Client: Which surface of the target does this nanobody cover?

Consultant: A mostly helical face of avian B-cell lymphoma/leukemia 10, where hydrophobic side chains lie among charged ones. The structures and binding outcomes here are all computed, so experiments might show something different.

Client: The target sequence is: MEGPGSWSSSGGVGRPLTEDEMAEVKKDALERMRPYLCDKIIAERHFDYLRSKKILTREDTEEISARSSSRKKTGKLLDYLAENPKGLDTLIESIRRERTQNFLLQKITDVVLKVKNEKLEALKDCPDNENYAFQRNCFD

The starting nanobody is: QVQLVESGGGLVRTGGSLRLSCAASGSPTSILYAKWYRQAPGLQREWIATIDFFGETSYASSVEGRFTGSRENEETVYLYLNNLEPEDTAVYYCEVAAARGNGDYWGQGTQVTVSS

The predicted pose of the binder on its target:
């Protein structure tokens, strides 16, 4: 039994998520938030910052701006962010710089933590053990 | 309200190591990013490291390779100070951008003293 300082209370895997696992969390969180973000974000407000951090190119911003509505622009922005490992990170920074949408940051972090916890629970159902073949029996 | 508690400072010999911690408490909140600064007497406060919400780190050139930031969880970050030199003597501060609230929060600082 590990000592009292172990974090068994969350029921997690007991290790940090890998870069690939965290990328999956970010993609899932963005998809869950898509309706909410499409309602709350004006994509063009974030173009300058996202370009300065090389998350978007000029061509990307032109593709996004060509969408017919604000919601479709945000939807296209989220598609680009989902495929960039630093996409969501940089969006959070951009929103924080505005200082007027802290409720948005609370929502984003709450969703990410929920998705992360679900991922940790799924990994607990597929423990890393010496019986490598049984890992193929984990159901999602 | 967010409260920050910094700890882990102390007296150490040249070449030694310390682990500083910065923990946010109070109402449920997450650290969006934490920035570590240090201030030696008579000098301006110097940024030295940032740890973001996802655990990504960046460092000032003066400490890169010797200091390592990490995130324990949503409310706690660490700064590992390795290969310490007398010029690292300073008060070390943690500044936190919390997901809840409009401002940045600062701890009281923790003293690091490196003896020759």
């Amino acid at each position: 039994m590990e000592g009292p300082g172990s974090w068994s209370s969350s029921g997690g895997v007991g290790r940090p998520l890998t870069e690939d696992e965290m990328a999956e969390v970010k993609k899932d969180a963005l998809e869950r938030m898509r309706p909410y973000l499409c309602d709350k974000i004006i994509a063009e407000r974030h173009f300058d910052y996202l370009r300065s951090k090389k998350i978007l190119t000029r061509e990307d911003t032109e593709e996004i701006s060509a969408r017919s509505s604000s919601r479709k622009k945000t939807g296209k922005l989220l598609d680009y962010l989902a495929e960039n490992p630093k996409g969501l990170d940089t969006l959070i920074e951009s929103i924080r710089r505005e200082r007027t949408q802290n409720f948005l940051l609370q929502k984003i972090t709450d969703v990410v933590l929920k998705v992360k916890n679900e991922k940790l629970e799924a990994l607990k159902d597929c423990p890393d053990n010496e019986n490598y073949a049984f890992q193929r029996n984990c159901f999602d | 309200q967010v409260q920050l508690v910094e700890s882990g400072g102390g007296l150490v010999r040249t070449g030694g190591s310390l682990r500083l911690s910065c923990a946010a408490s109070g109402s449920p909140t997450s650290i969006l990013y934490a920035k570590w600064y240090r201030q030696a007497p008579g000098l301006q406060r110097e940024w030295i490291a940032t740890i973001d919400f996802f655990g990504e780190t960046s460092y000032a050139s003066s400490v890169e390779g010797r200091f390592t930031g990490s995130r324990e969880n949503e409310e706690t970050v660490y700064l590992y100070l390795n290969n310490l030199e007398p010029e690292d003597t300073a008060v070390y501060y943690c500044e936190v951008a919390a997901a809840r609230g409009n401002g940045d929060y600062w701890g009281q600082g923790t003293q690091v003293t490196v003896s020759s």

Numbering runs sequentially along each chain, without an antibody scheme. The first candidate has binder mutations Phe54Leu, Gly101Gln and Asp104Tyr. Where does it stand against the baseline, our best design so far?

Consultant: In CDR2, Phe54 rests against target Met22, Lys26, Leu88, Asp89, Ile92 and Val112. In CDR3, Gly101 makes a backbone hydrogen bond to target Asn102, and Asp104 forms salt bridges with target Arg96 and Arg99. The candidate is predicted far behind, with no reliable binding arrangement. Losing the salt bridges may contribute, but the three effects cannot be separated.

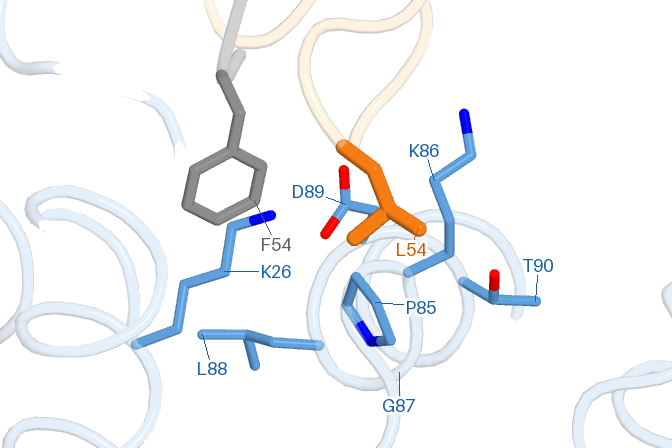
Phe54Leu overlaid on the baseline near target Lys26, Leu88 and Asp89, with the old side chain gray, the new orange and target residues blue. In every panel, a dashed line is a polar contact in that particular model; the discussion ignores those that don't recur across predictions.

Client: The binder's Asn102, in CDR3, hydrogen-bonds to the target's own Asn102. Does binding go down with Asn102Glu?

Consultant: Yes, predicted binding goes down, and the placement becomes uncertain. Glutamate is longer and lacks the amide's hydrogen-bond donor, which may spoil the pairing.

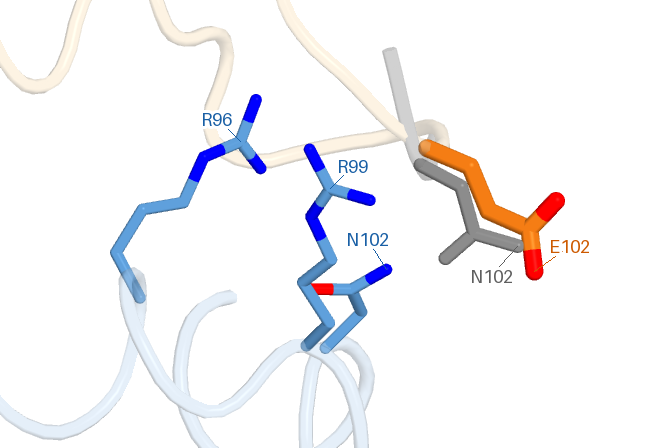
Asn102Glu beside target Arg96, Arg99 and Asn102.

Client: CDR1's Leu32 and Tyr33 lean on target Arg96, which CDR3's Ala97 just grazes. Does combining Leu32Pro, Tyr33Leu and Ala97Ser lose affinity?

Consultant: Yes, much of the predicted affinity is lost, and no dependable contacts emerge. Proline may distort the loop, while leucine removes an aromatic surface suited to arginine.

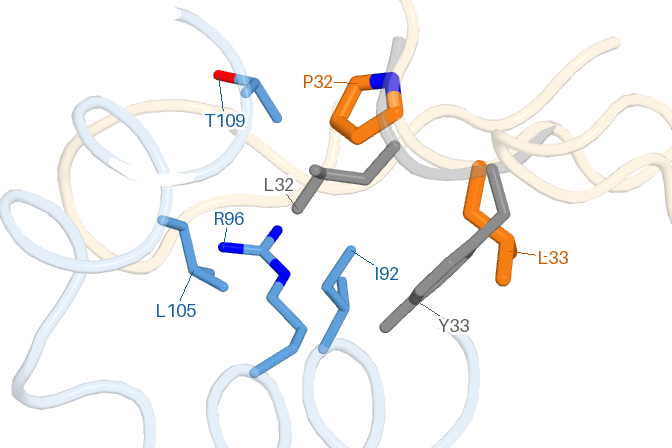
Leu32Pro and Tyr33Leu overlaid on the baseline near target Ile92, Arg96 and Leu105.

Client: Where does Phe54Tyr alone stand, given that Phe54 sits against target Met22, Leu88 and Val112?

Consultant: Far behind the baseline in predicted binding, without a convincing fit. Tyrosine adds only a hydroxyl, so this largely hydrophobic pocket probably has little tolerance for extra length or polarity.

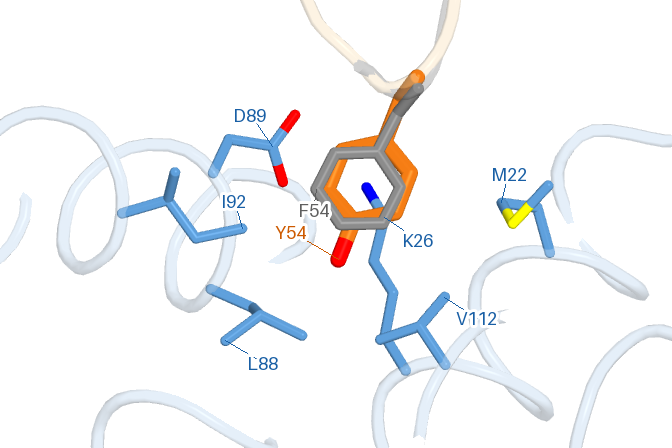
Phe54Tyr overlaid on the baseline among target Met22, Leu88, Ile92 and Val112.

Client: Next come Leu32Glu, Phe54Gln and Ala99Val. Leu32 touches target Arg96, Phe54 fills that pocket, and CDR3's Ala99 meets target Thr109. Does binding drop?

Consultant: Yes, it is predicted to drop sharply. The new contacts are unresolved, but making two hydrophobic interface residues polar plausibly costs more than any attraction between Glu32 and target Arg96 repays.

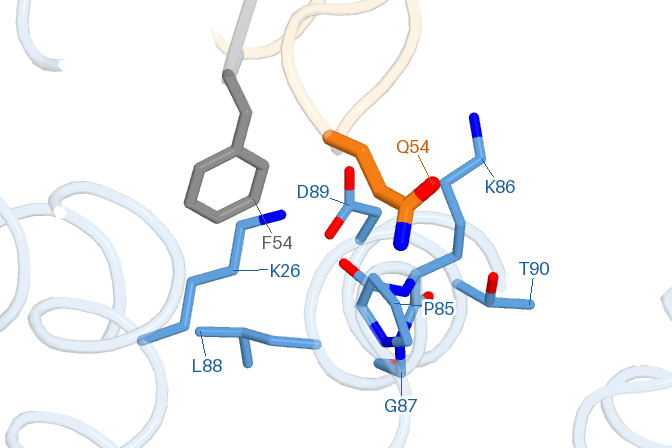
Phe54Gln overlaid on the baseline near target Lys26, Leu88 and Asp89.

Client: Does Ala97Ser alone lose affinity, when the alanine only brushes target Arg96?

Consultant: Yes, computed affinity is lost, and the binder has no trustworthy placement. So faint an original contact does not explain the result.

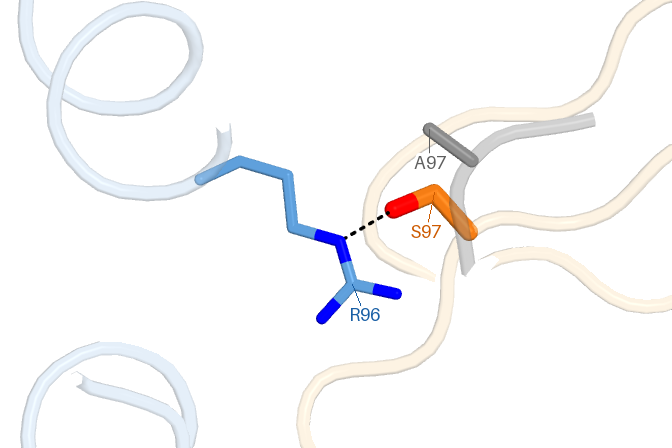
Ala97Ser beside target Arg96.

Client: CDR2's Asp52 lies near the like charge of target Asp89. CDR3's Arg100 hydrogen-bonds to target Gln106 and pairs with target Asp110, while binder Asn102 bonds to its namesake. Where do Asp52Tyr, Arg100Glu and Asn102Tyr together stand?

Consultant: Behind the baseline, as modelled, with uncertain geometry. One possible repulsion disappears, but reversing the charge at position 100 may create another with target Asp110.

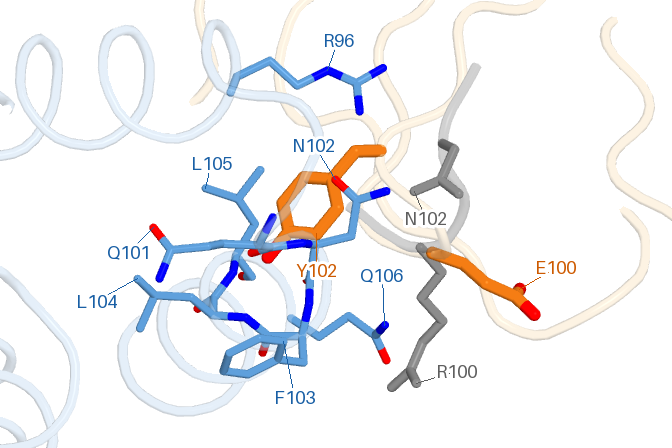
Asn102Tyr and Arg100Glu overlaid on the baseline near target Arg96, Asn102 and Gln106.

Client: Does binding go down with Ser30Val, Phe53Gln and Asn102Ser?

Consultant: CDR1's Ser30 skims target Leu113, CDR2's Phe53 covers target Thr109, Val112 and Leu113, and binder Asn102 bonds to target Asn102. Predicted binding falls steeply, leaving no clear arrangement. Taking the ring off that hydrophobic patch is a likely cause, though this candidate does not isolate it.

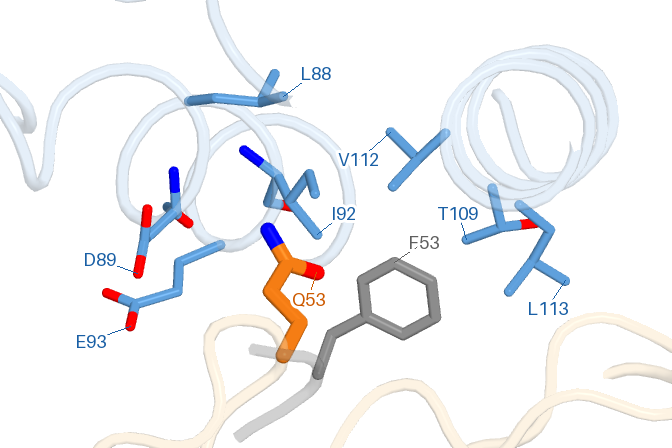
Phe53Gln overlaid on the baseline near target Thr109, Val112 and Leu113.

Client: Asn102Leu also replaces the binder's hydrogen-bond partner for target Asn102. Is affinity lost?

Consultant: Yes, expected affinity is lower, and the contacts cannot be assigned. Leucine is about asparagine's size but nonpolar. Taken with the glutamate result, that suggests the neutral amide itself is useful.

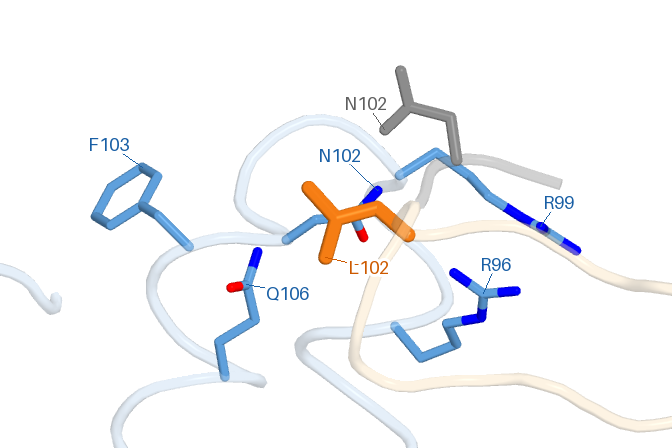
Asn102Leu overlaid on the baseline near target Arg99, Asn102 and Gln106.

Client: Where does a candidate with Phe53Trp, Phe54Thr and Arg100Trp stand? Both phenylalanines meet the hydrophobic surface around target Val112, and Arg100 holds target Gln106 and Asp110.

Consultant: Far behind in the predictions, with no credible docking. Tryptophan may crowd position 53, threonine may underfill the pocket, and position 100 can no longer form a salt bridge. Any of these could matter.

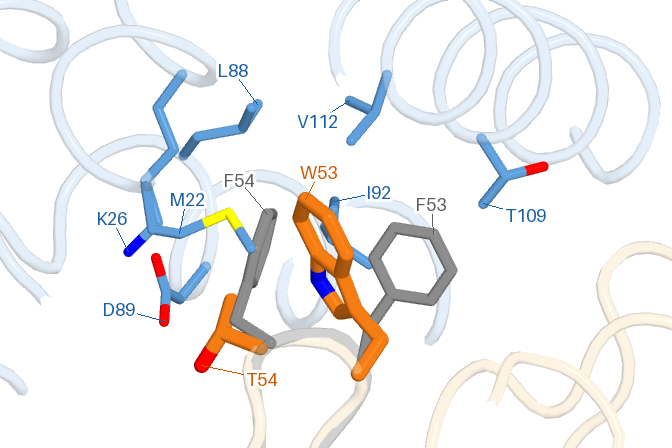
Phe53Trp and Phe54Thr overlaid on the baseline near target Met22, Ile92 and Val112.

Client: CDR3's Gly103 makes a backbone hydrogen bond to target Arg96. Does binding decline after Gly103Pro?

Consultant: Yes, modelled binding declines greatly, and the binder's position is unclear. Proline restricts the backbone and lacks an amide hydrogen, so the loop may no longer shape itself around that arginine.

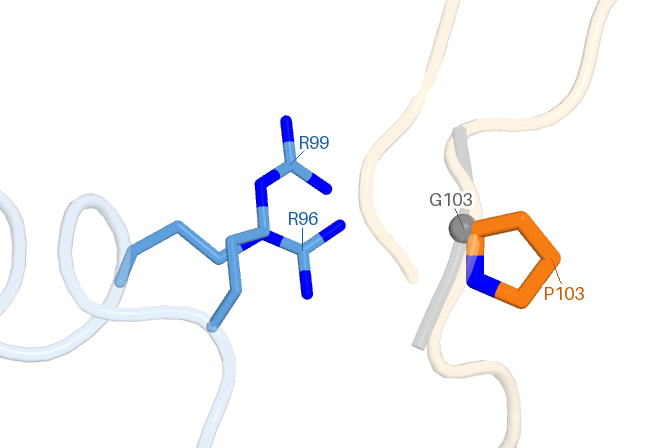
Gly103Pro overlaid on the baseline near target Arg96 and Arg99.

Client: Asp52Gly changes the CDR2 aspartate lying close to target Asp89. Does it lose affinity?

Consultant: No, it gains a great deal of predicted affinity and becomes the baseline. Gly52 itself hardly contacts target Asp89, but binder Phe53 gains a backbone hydrogen bond to that residue, and both Leu32 and Phe53 now press against target Ile92. Removing the repulsion probably lets the loop settle closer, and glycine's size or flexibility may help. The earlier Asp52Tyr also removed the charge, but added bulk and came with other mutations.

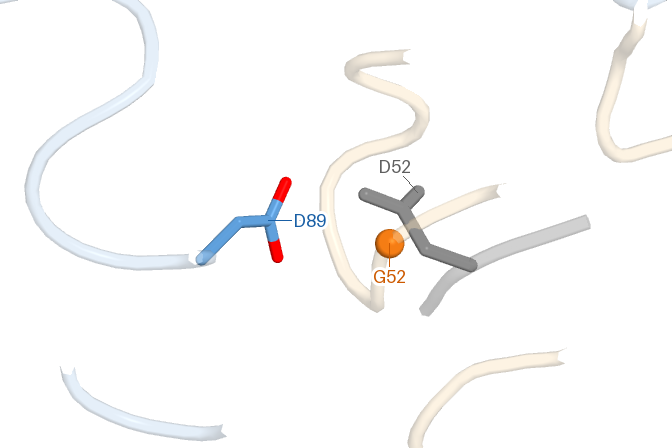
Asp52Gly beside target Asp89.

Client: Against this new baseline, where do Phe53Leu, Asn102Gly and Asp104Met stand?

Consultant: Besides its backbone bond, Phe53 now contacts target Ile92, Thr109, Val112 and Leu113. Binder Asn102 bonds to target Arg99 and Asn102, and Asp104 pairs with target Arg96 and Arg99. The candidate is predicted far behind, with no reliable fit. It probably weakens both the hydrophobic and the charged parts of the interface.

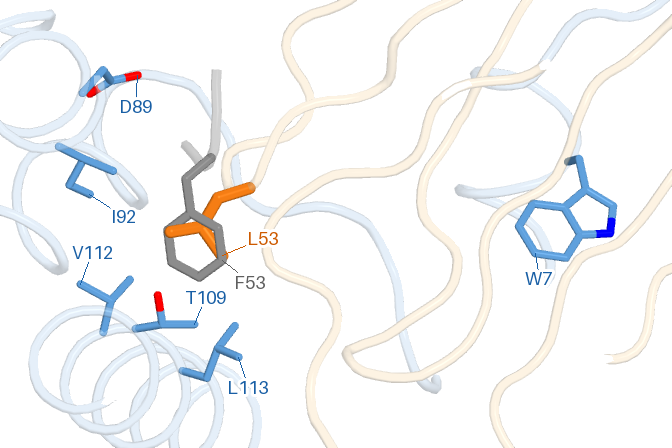
Phe53Leu among target Ile92, Thr109, Val112 and Leu113.

Client: Does binding go down with Phe53Leu alone, changing just the ring that spans target Ile92 and Leu113?

Consultant: Yes, computed binding goes far down, so this mutation suffices for a large loss. No firm contacts are available, but leucine seems unable to replace the ring's broad, flat surface despite being hydrophobic.

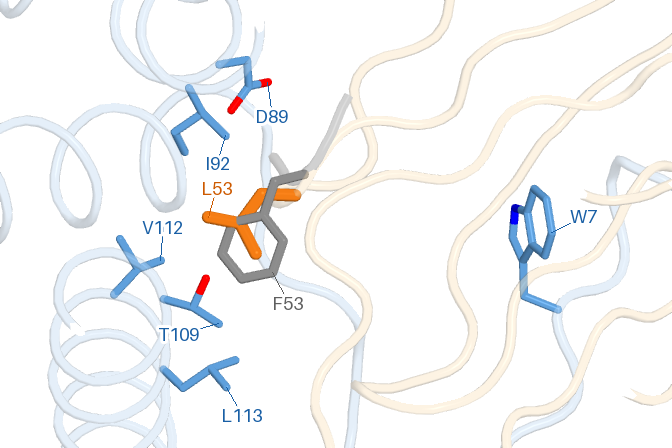
Phe53Leu near target Trp7, Asp89, Ile92 and Val112.

Client: CDR3's Ala98 hydrogen-bonds through its backbone to target Arg96. Does Ala98Phe lose affinity?

Consultant: Yes, predicted affinity is lost. The backbone bond survives, and binder Ala99 even gains contacts with target Leu105 and Gln106, so the contacts do not account for the decline.

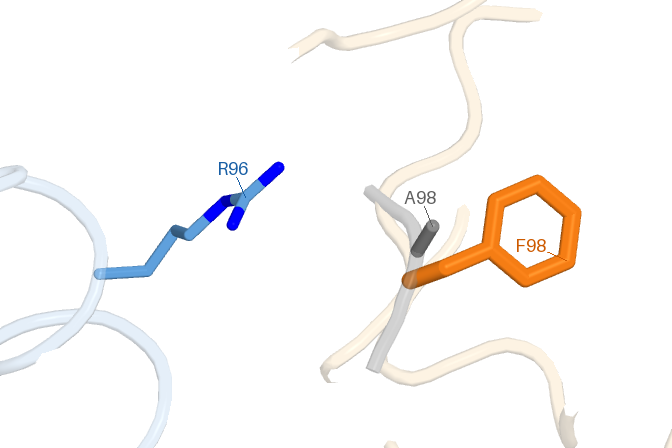
Ala98Phe beside target Arg96.

Client: Leu32 now touches target Ile92, Arg96 and Leu105, Gly52 grazes target Asp89, and Ala97 rests on target Arg96. Where do Leu32Ile, Gly52Arg and Ala97Lys stand?

Consultant: Far behind the baseline in expected binding, with the placement unresolved. Arginine could attract target Asp89, but may be too bulky where the loop approaches closely, and lysine may repel target Arg96. Neither explanation is isolated here.

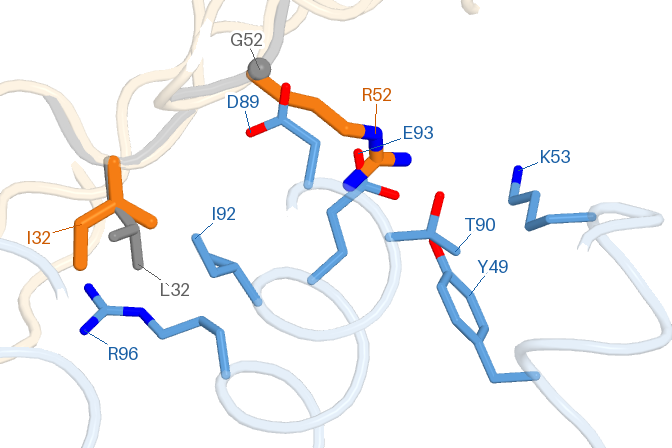
Leu32Ile and Gly52Arg overlaid on the baseline near target Asp89, Ile92 and Arg96.

Client: Does binding go down with Phe54Leu, Thr57Val and Gly101Ser? In the baseline, Phe54 contacts target Lys26, Leu88, Asp89 and Val112. The backbones of Phe54, CDR2's Thr57 and Gly101 bond to target Asp89, Lys86 and Arg96, respectively.

Consultant: No, predicted binding goes up instead, and all three mutations join the baseline. Leu54 keeps those contacts and adds target Met22, and all three backbone bonds persist. Binder Gly55 and Arg100 gain backbone bonds to target Asp89 and Gln106, respectively, and binder Glu56 settles against target Asp89. Framework Glu74 loses a salt bridge to target Lys116.

CDR2 may be seating more snugly, though no single mutation can take the credit. Phe54Leu also appeared in the first candidate, so that loss probably reflects its companion mutations or the presence of binder Asp52.

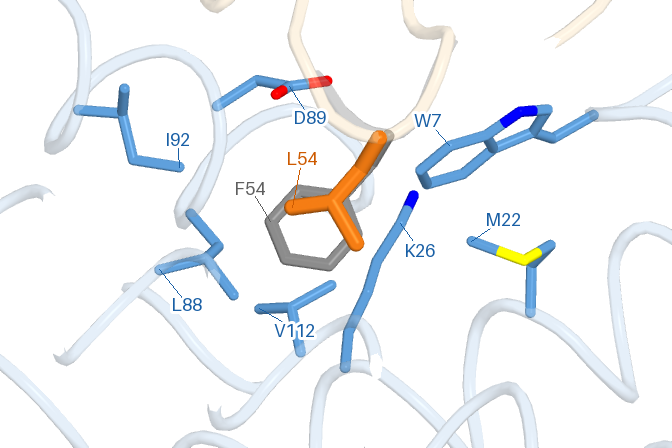
Phe54Leu among target Met22, Lys26, Leu88, Asp89 and Val112.

Client: Which design is best overall?

Consultant: The one carrying Asp52Gly, Phe54Leu, Thr57Val and Gly101Ser, which has a confidently modelled interface and is predicted to bind far better than the start. Its sequence is: QVQLVESGGGLVRTGGSLRLSCAASGSPTSILYAKWYRQAPGLQREWIATIGFLGEVSYASSVEGRFTGSRENEETVYLYLNNLEPEDTAVYYCEVAAARSNGDYWGQGTQVTVSS

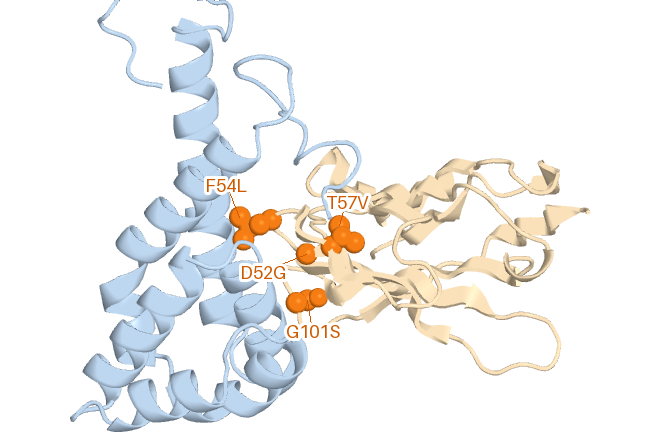
The whole final complex, with the target pale blue, the binder pale orange and side chains that differ from the start as orange spheres.

Client: What does this target want from a binder?

Consultant: In CDR2, the predictions favor phenylalanine at 53, lying across target Ile92, Thr109, Val112 and Leu113, and nonpolar leucine or phenylalanine at 54, beside target Leu88. They favor glycine at 52, apparently because it lets the neighboring backbone hydrogen-bond to target Asp89.

Around target Arg96, they favor keeping binder Leu32 and Tyr33 for packing, alanine at 97 and 98, and glycine at 103. CDR3 also supplies a neutral amide at 102 and complementary charges: Asp104 for target Arg96 and Arg99, and Arg100 for target Asp110. The case for positions 32, 33, 100 and 104 is less direct, since they change only in combinations.

The predictions argue against an acid at binder position 52, leucine at 53, polar groups at 54, a bulky ring at 98 and proline at 103. Overall, they favor closely fitted hydrophobic side chains, matched charges and loops whose backbones can reach target Asp89 and Arg96.